# Substitutions in a minibinder against a DUF2911 domain-containing protein

An arginine projected from a target loop to meet aspartate, glutamate and tyrosine side chains on the starting design, a helical binder of 78 residues. The target was a DUF2911 domain-containing protein from Bacteroidota, possibly a single domain of it. All structures were modeled, so every effect on binding is a prediction, not a measurement.

Target: MYKFLFTLLTISLFSIGSLSAQENRAPSPSAKLVQKVGLTDVTIEYSRPGVKGRTIFAADGLVPFGKKWRTGANSATKITFSDAVTIGGTELAAGSYAILTTPGAKSWDVHFFPYESTRWTPYSSAEPTLTIQAMPKMLPNTVESFLITVDNLKDYSADIIMRWEKTVVSFPITVK

Starting binder: SMEEDDKLYDYLLKLVQKFYAGRRISPEERKEILRKILEELKTERGREIFKEVLPAGIETKEELEAFYSALEEVYREQ

Predicted structure:
């Protein structure tokens, strides 16, 4: 109500921006990919935040180590499998899952939740249906926009690969 | 319900994204977007959901400050 609006007014009263050229694209634009792996469609819907001169993965970064991250921006990152898949030795049924991650300096946890909400916050306090570990590797150049790809395609497997800043993590999926 | 909260989140998120659209919109359209956001902020539910939208839709301090300044201007004009 009015208290929230008054708080907004007080906080912003003395902010003065200089004239400069600015990009007018929406922050963290959405992306959707569909990749066939064997006979299974893998669909990933997410939003792509930019580094924008910030420190991202660090103990005191935008995405601190040891804390769950929505693994993207905006709505929850969604992965959909048209058939059952195996990840980390565990079978996941066909369907949609939200992905959150817990970054770490030496290992990342990748959490899968049955997809129920477009918002990420309900998942941060929920029990995942699967958690796997992925080892981060250093990239030689910064990946400005968070990128998820499905690559290293084989007849019945592929890698889900996530890149942002100078970090890459990946994990394989196997289909039947 | 979860479905109603998701719809409000998606609605508010789209309004914030439209405010920053890559295609230029008229000043009147920008003000109308901000009026629609202010309408939802009249309820506690709207304010709670909007707190989730802000970190999701705004990536930099400069973007946040510009957005608040525009909201304040429209609020004062009402």
């Amino acid at each position: 109500m009015y208290k929230f609006l008054f708080t907004l007014l007080t906080i912003s009263l003395f902010s003065i921006g200089s004239l400069s050229a600015q990009e007018n694209r929406a922050p963290s634009p959405s992306a959707k990919l569909v990749q066939k792996v064997g006979l299974t469609d893998v669909t990933i819907e997410y939003s792509r935040p930019g580094v924008k001169g910030r420190t991202i993965f660090a103990a005191d970064g935008l995405v601190p180590f040891g804390k769950k991250w929505r693994t993207g921006a905006n709505s929850a990152t969604k992965i959909t499998f048209s058939d059952a898949v195996t990840i980390g030795g565990t079978e996941l049924a066909a369907g949609s899952y939200a992905i959150l991650t817990t970054p770490g300096a030496k290992s990342w946890d990748v959490h899968f939740f049955p997809y129920e909400s477009t918002r990420w916050t309900p998942y941060s306090s929920a029990e995942p249906t699967l958690t796997i570990q992925a080892m981060p590797k250093m990239l030689p150049n910064t990946v400005e926009s968070f990128l998820i790809t499905v690559d290293n395609l084989k007849d019945y497997s592929a890698d889900i690969i996530m890149r942002w800043e100078k970090t890459v993590v990946s994990f394989p999926i196997t289909v039947k | 319900s979860m479905e109603e909260d998701d719809k409000l989140y998606d609605y508010l998120l789209k309004l914030v994204q439209k405010f920053y659209a890559g295609r230029r919109i008229s000043p009147e359209e920008r003000k109308e977007i901000l009026r629609k956001i202010l309408e939802e902020l009249k309820t506690e539910r709207g304010r709670e959901i909007f707190k989730e939208v802000l970190p999701a839709g705004i990536e930099t301090k400069e973007e946040l400050e510009a957005f608040y300044s525009a909201l304040e201007e429209v609020y004062r004009e009402q």

That arginine, target Arg119, belonged to a site made largely of loops, which also included Pro27, Lys52 and Asn74. Each variant carried one binder substitution and was compared with the parent sequence, the best design up to that point.

## Pro55Asp

Pro55, in the binder's third helix, only grazed target Arg70. Aspartate was predicted to boost binding and was carried forward. The binder shifted, with Asp55 lightly touching target Arg70 and Trp120. A negative charge near the arginine may have helped, although no steady salt bridge appeared at this stage.

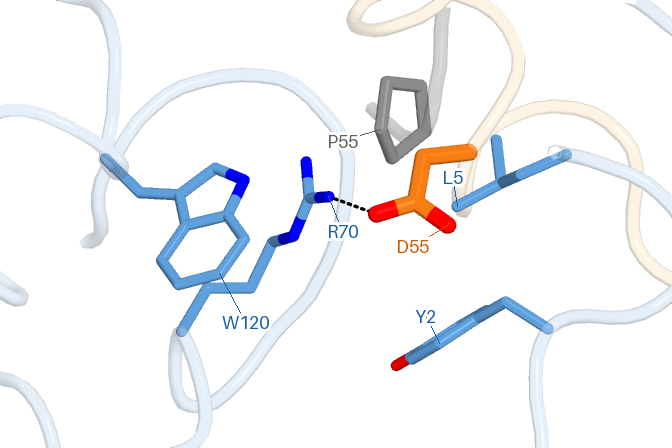
Pro55Asp near target Arg70 and Trp120, with the old side chain gray, the new one orange and target residues blue. Only one of the repeated predictions is pictured each time, with dashes for its possible hydrogen bonds; some don't hold up in repeat predictions, and the text doesn't count them.

## Ala66Arg

Ala66, in the fourth helix, made glancing contact with target Ala21. Predicted affinity increased sharply, and Arg66 joined the parent sequence. In a shifted pose it packed against target Ser18, while binder Ala56 settled onto target Arg70. The longer side chain may have helped reseat the binder.

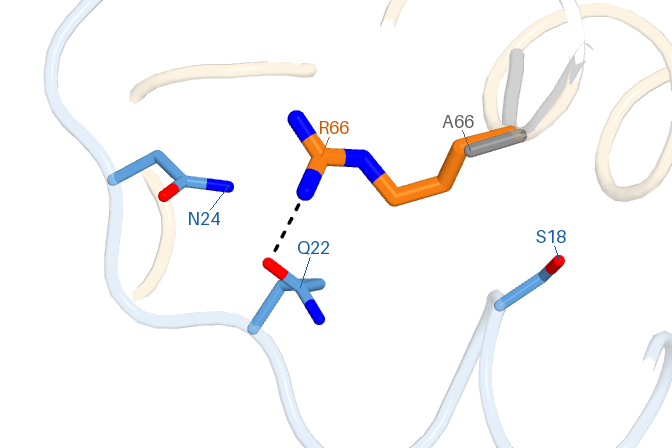
Ala66Arg with target Ser18, Gln22 and Asn24, the old binder overlaid on the new pose.

## Ser69Lys

Ser69, also in the fourth helix, had no persistent target contact. The prediction was essentially unchanged, and serine was retained. Lysine found no steady partner either, suggesting that the position contributed little to the interface.

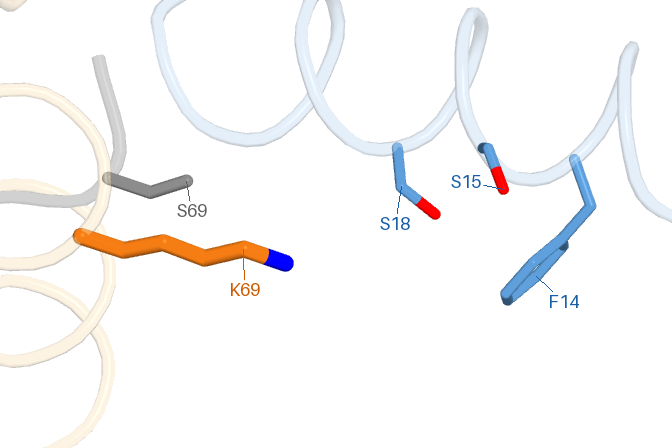
Ser69Lys with target Phe14, Ser15 and Ser18.

## Tyr68Phe

Neighboring Tyr68 had initially rested on target Leu8 but no longer made steady contact. The variant came out far behind in the prediction and was dropped. Phenylalanine also made no steady contact, yet binder Asp55 lost the salt bridge it had by then formed with target Arg70, and binder Ala56 lost its packing there. Local contacts did not explain why the hydroxyl mattered.

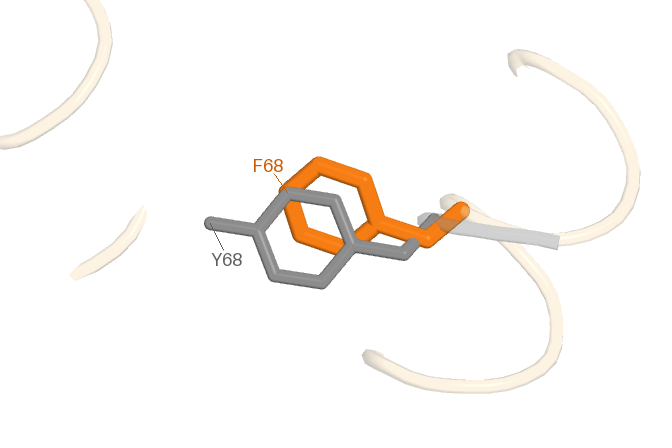
Tyr68Phe, with no target residue close enough to be drawn.

## Tyr20Phe

Tyr20, in the first helix, lay against target Ala26 and Pro27. Removing its hydroxyl was expected to hurt binding substantially, so tyrosine stayed. Phe20 kept only the Pro27 contact, and binder Ala56 left target Arg70. The hydroxyl may have helped position the ring along this loop.

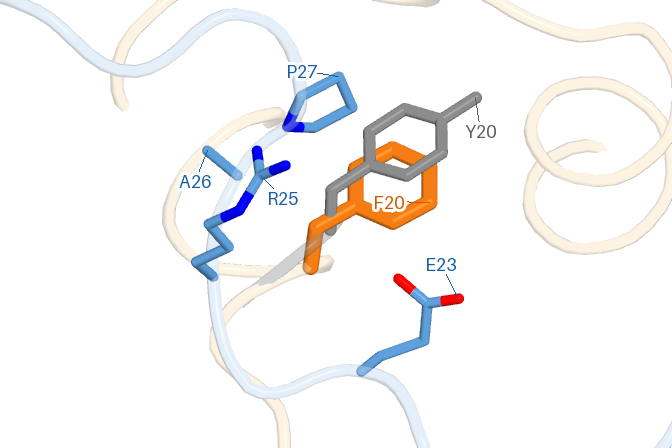
Tyr20Phe with target Glu23, Arg25, Ala26 and Pro27.

## Leu13Tyr

Leu13, in the first helix, packed against target Asn74. Predicted affinity decreased steeply with tyrosine, which was not kept. Tyr13 added a hydrogen bond to Asn74, but the binder lost contacts with target Arg119, Ala26 and Arg70. The larger ring probably disturbed the surrounding fit.

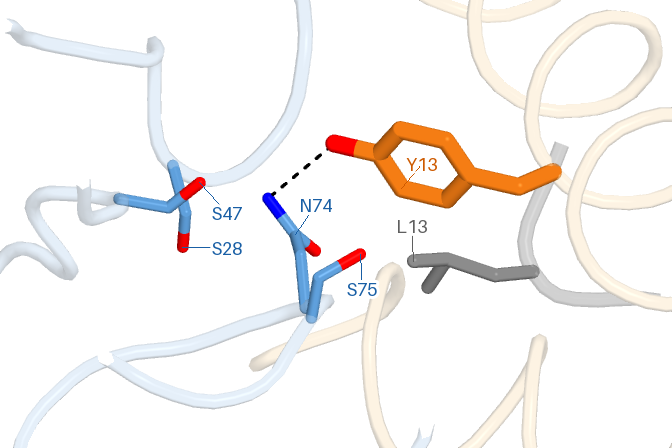
Leu13Tyr with target Ser28, Ser47, Asn74 and Ser75.

## Met2Asn

Met2, near the binder's amino terminus, rested on target Glu116 and Ser117. Asparagine was predicted to diminish binding greatly and was discarded. It merely brushed target Arg119, and the distant salt bridge to target Arg70 disappeared. A short polar group apparently could not replace methionine's packing.

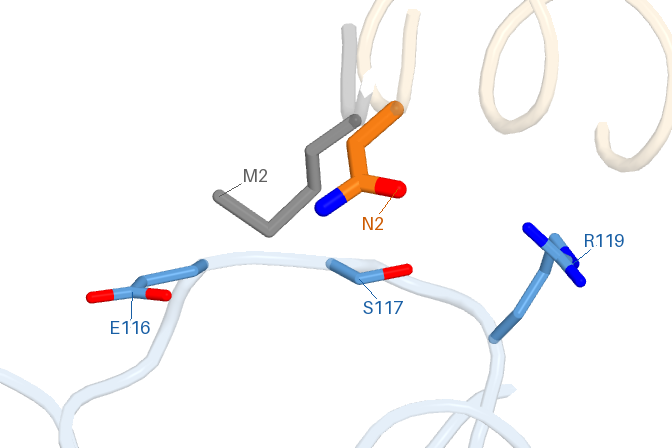
Met2Asn with target Glu116, Ser117 and Arg119.

## Arg23Lys

Binder Arg23, at the end of the first helix, barely reached target Glu23. Lysine fell well behind in the prediction, and arginine remained. Lys23 had no steady contact, the pose moved, and binder Asp55 lost its bonds to target Arg70. Preserving the charge was insufficient, though so faint an original contact did not explain the large effect.

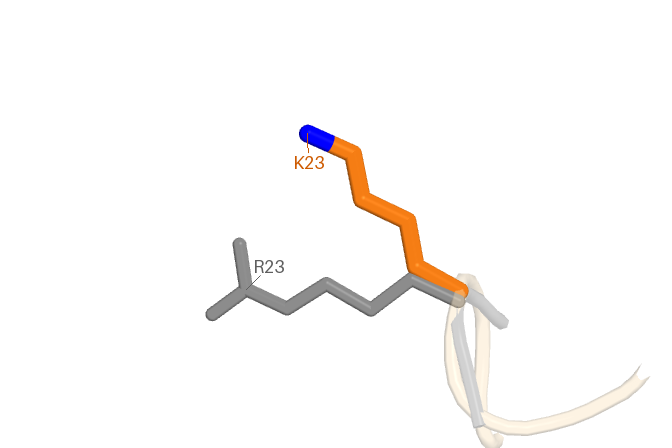
Arg23Lys, with the old binder overlaid on the new pose and no target residue close enough to be drawn.

## Asp10Phe

Asp10, in the first helix, packed against and hydrogen-bonded to target Thr118. Phenylalanine was expected to hurt considerably and was rejected. It made no steady contact, and the binder shifted, losing interactions with target Arg70 and Ser28. Since the ring could not replace the hydrogen bond, a polar anchor was probably lost.

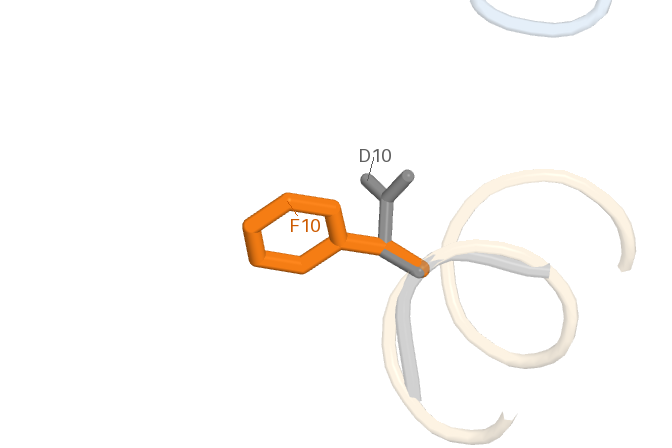
Asp10Phe, with the old binder overlaid on the new pose and no target residue close enough to be drawn.

## Met2Ile

The parent sequence still had Met2 against target Glu116 and Ser117. Predicted affinity again decreased strongly, and methionine was kept. Ile2 reached only Ser117, and salt bridges from binder Asp6 to target Arg119 and from binder Asp55 to target Arg70 were lost. Taken with asparagine, this suggested that methionine's length and flexibility mattered beyond its hydrophobicity.

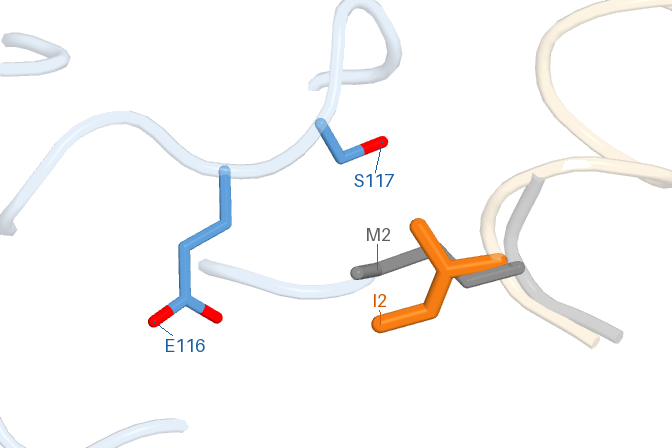
Met2Ile with target Glu116 and Ser117.

## Arg30Gly

Arg30, in the second helix, lightly touched target Gln22. Glycine came out far behind in the prediction and was not adopted. The complex could not be modeled with confidence, leaving its contacts unknown. Glycine's flexibility may have destabilized the helix.

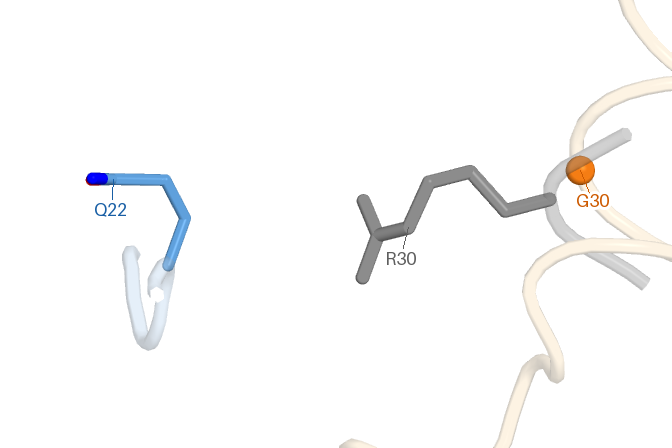
Arg30Gly with target Gln22, the variant overlaid on the earlier design's pose.

## Glu59Asp

Glu59, in the loop after the third helix, packed against target Pro27, Ser28, Pro49 and Lys52, hydrogen-bonded to Ser28, Gly50 and Arg54, and formed a salt bridge with Lys52. Shortening it was predicted to diminish binding, so glutamate stayed. Asp59 kept the salt bridge but lost the bond to the Gly50 backbone and the packing on Pro27, Ser28 and Pro49. It probably lacked the reach to fill this pocket.

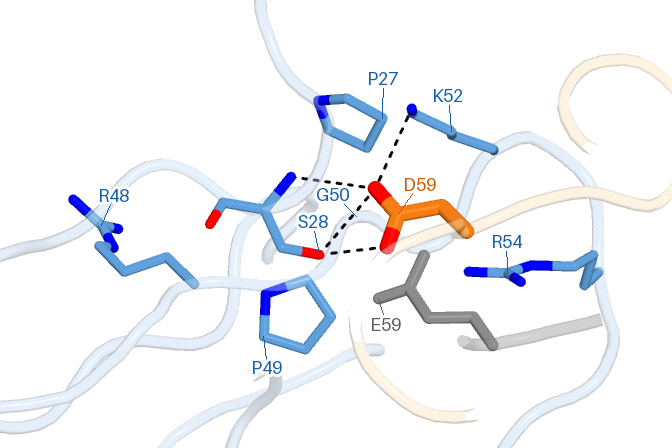
Glu59Asp with target Pro27, Ser28, Pro49, Gly50, Lys52 and Arg54.

## Gly57Ser

Gly57, in the third helix, skimmed target Pro27 and Asn74. Serine came out ahead in the prediction and entered the parent sequence. Its own contacts remained faint, now including target Ser28. Elsewhere, binder Phe19 packed on target Glu23, and binder Tyr20 and Arg23 formed backbone hydrogen bonds with target Arg25 and Glu23, respectively. The benefit was probably indirect, perhaps through a less flexible backbone.

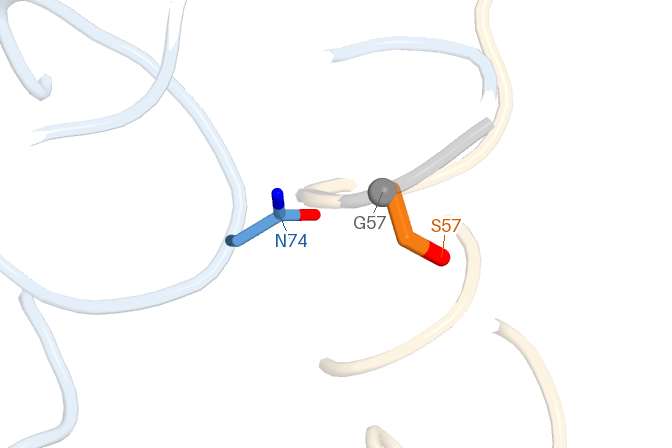
Gly57Ser beside target Asn74.

## Glu63Tyr

Glu63, in the fourth helix, packed on target Pro27 and formed a salt bridge with target Lys52. A large decrease in predicted affinity followed, and glutamate was retained. Tyr63 still met Pro27, but the salt bridge vanished and the binder shifted, losing contacts with target Glu23 and Asn24. The negative charge likely helped hold the pose.

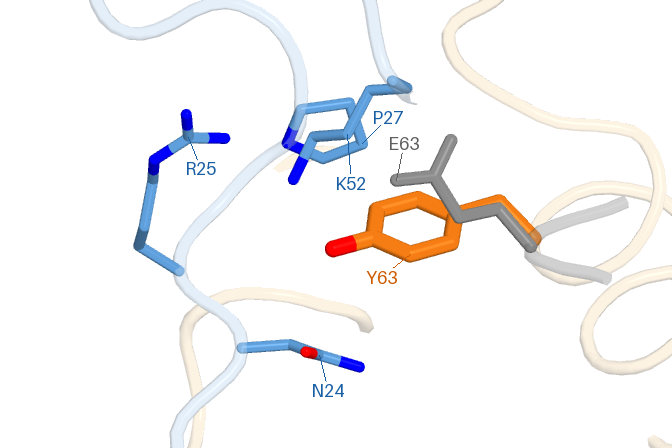
Glu63Tyr with target Asn24, Arg25, Pro27 and Lys52.

## Leu13Glu

Leu13 remained packed against target Asn74. Glutamate was expected to hurt binding severely and was set aside. No reliable pose emerged, possibly because a charge was poorly tolerated in the space leucine had filled.

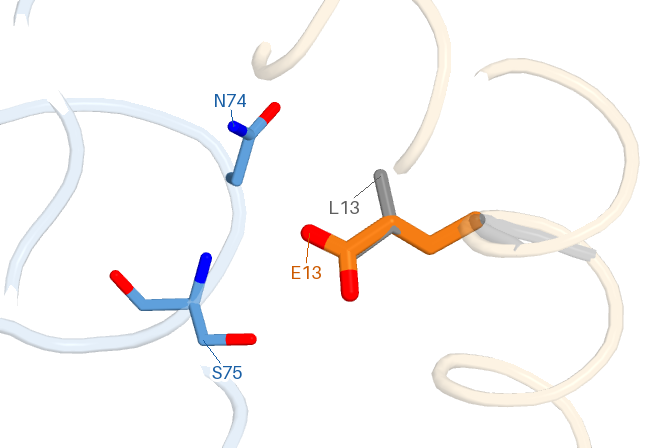
Leu13Glu with target Asn74 and Ser75, the variant overlaid on the earlier design's pose.

## Leu13Thr

The same leucine, resting on target Asn74, was exchanged for threonine. This variant also came out behind in the prediction, though less severely, and was not kept. Thr13 preserved the packing, and binder Tyr9 and Ser57 gained contacts with Asn74, but the salt bridge from binder Asp6 to target Arg119 and the packing of binder Phe19 on target Glu23 were lost. All three replacements were consistent with a preference for a medium-sized nonpolar side chain.

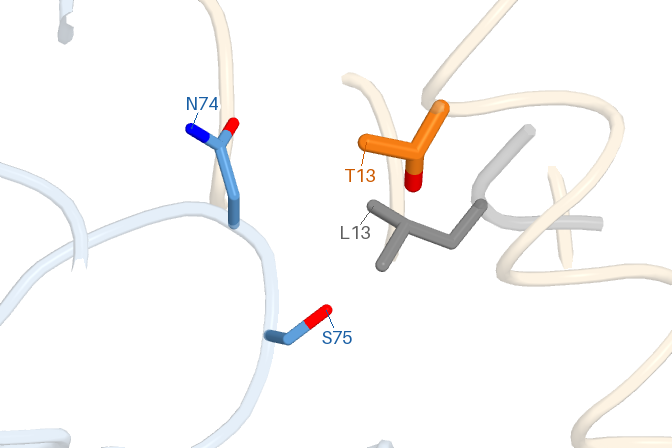
Leu13Thr with target Asn74 and Ser75.

## What the predictions favored at this site

The best design, Pro55Asp/Gly57Ser/Ala66Arg, had a confidently modeled interface and came out far ahead of the starting binder in the prediction.

Final binder: SMEEDDKLYDYLLKLVQKFYAGRRISPEERKEILRKILEELKTERGREIFKEVLDASIETKEELERFYSALEEVYREQ

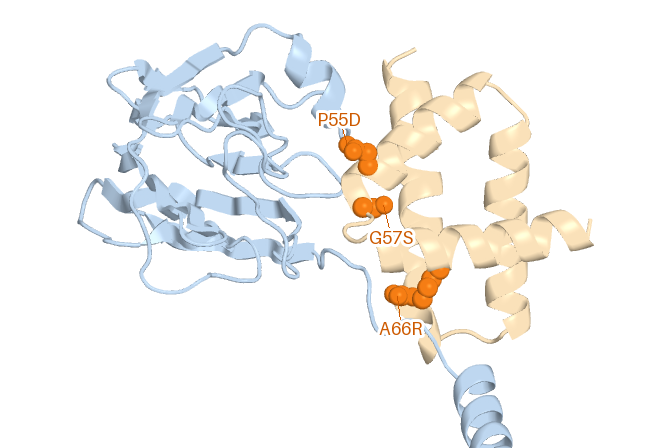
The final complex, with the target pale blue, the binder pale orange and the substituted side chains as orange spheres.

The predictions favored acidic binder residues opposite the target's basic ones: Asp5, Asp6 and Glu52 around Arg119, Asp55 at Arg70, and Glu59 and Glu63 at Lys52. Position 59 did better with glutamate's reach, and binder Asp10 supplied a hydrogen bond to target Thr118. Binder Arg66 ultimately paired with target Glu23, on a loop also held by the backbone of binder Tyr20, Gly22 and Arg23.

For packing, the models favored binder Met2 against target Glu116 and Ser117, Leu13 against Asn74, Tyr20 against Pro27, and Ala56 against Arg70 and Asn74, with serine at neighboring position 57. They disfavored shorter side chains at binder position 2, bulky or polar ones at 13, aromatic replacements for the acids at 10 and 63, and glycine at 30. Even conservative exchanges at binder Tyr20, Arg23 and Tyr68 were predicted to be costly, so sparse contact with the target did not make a position safe to change.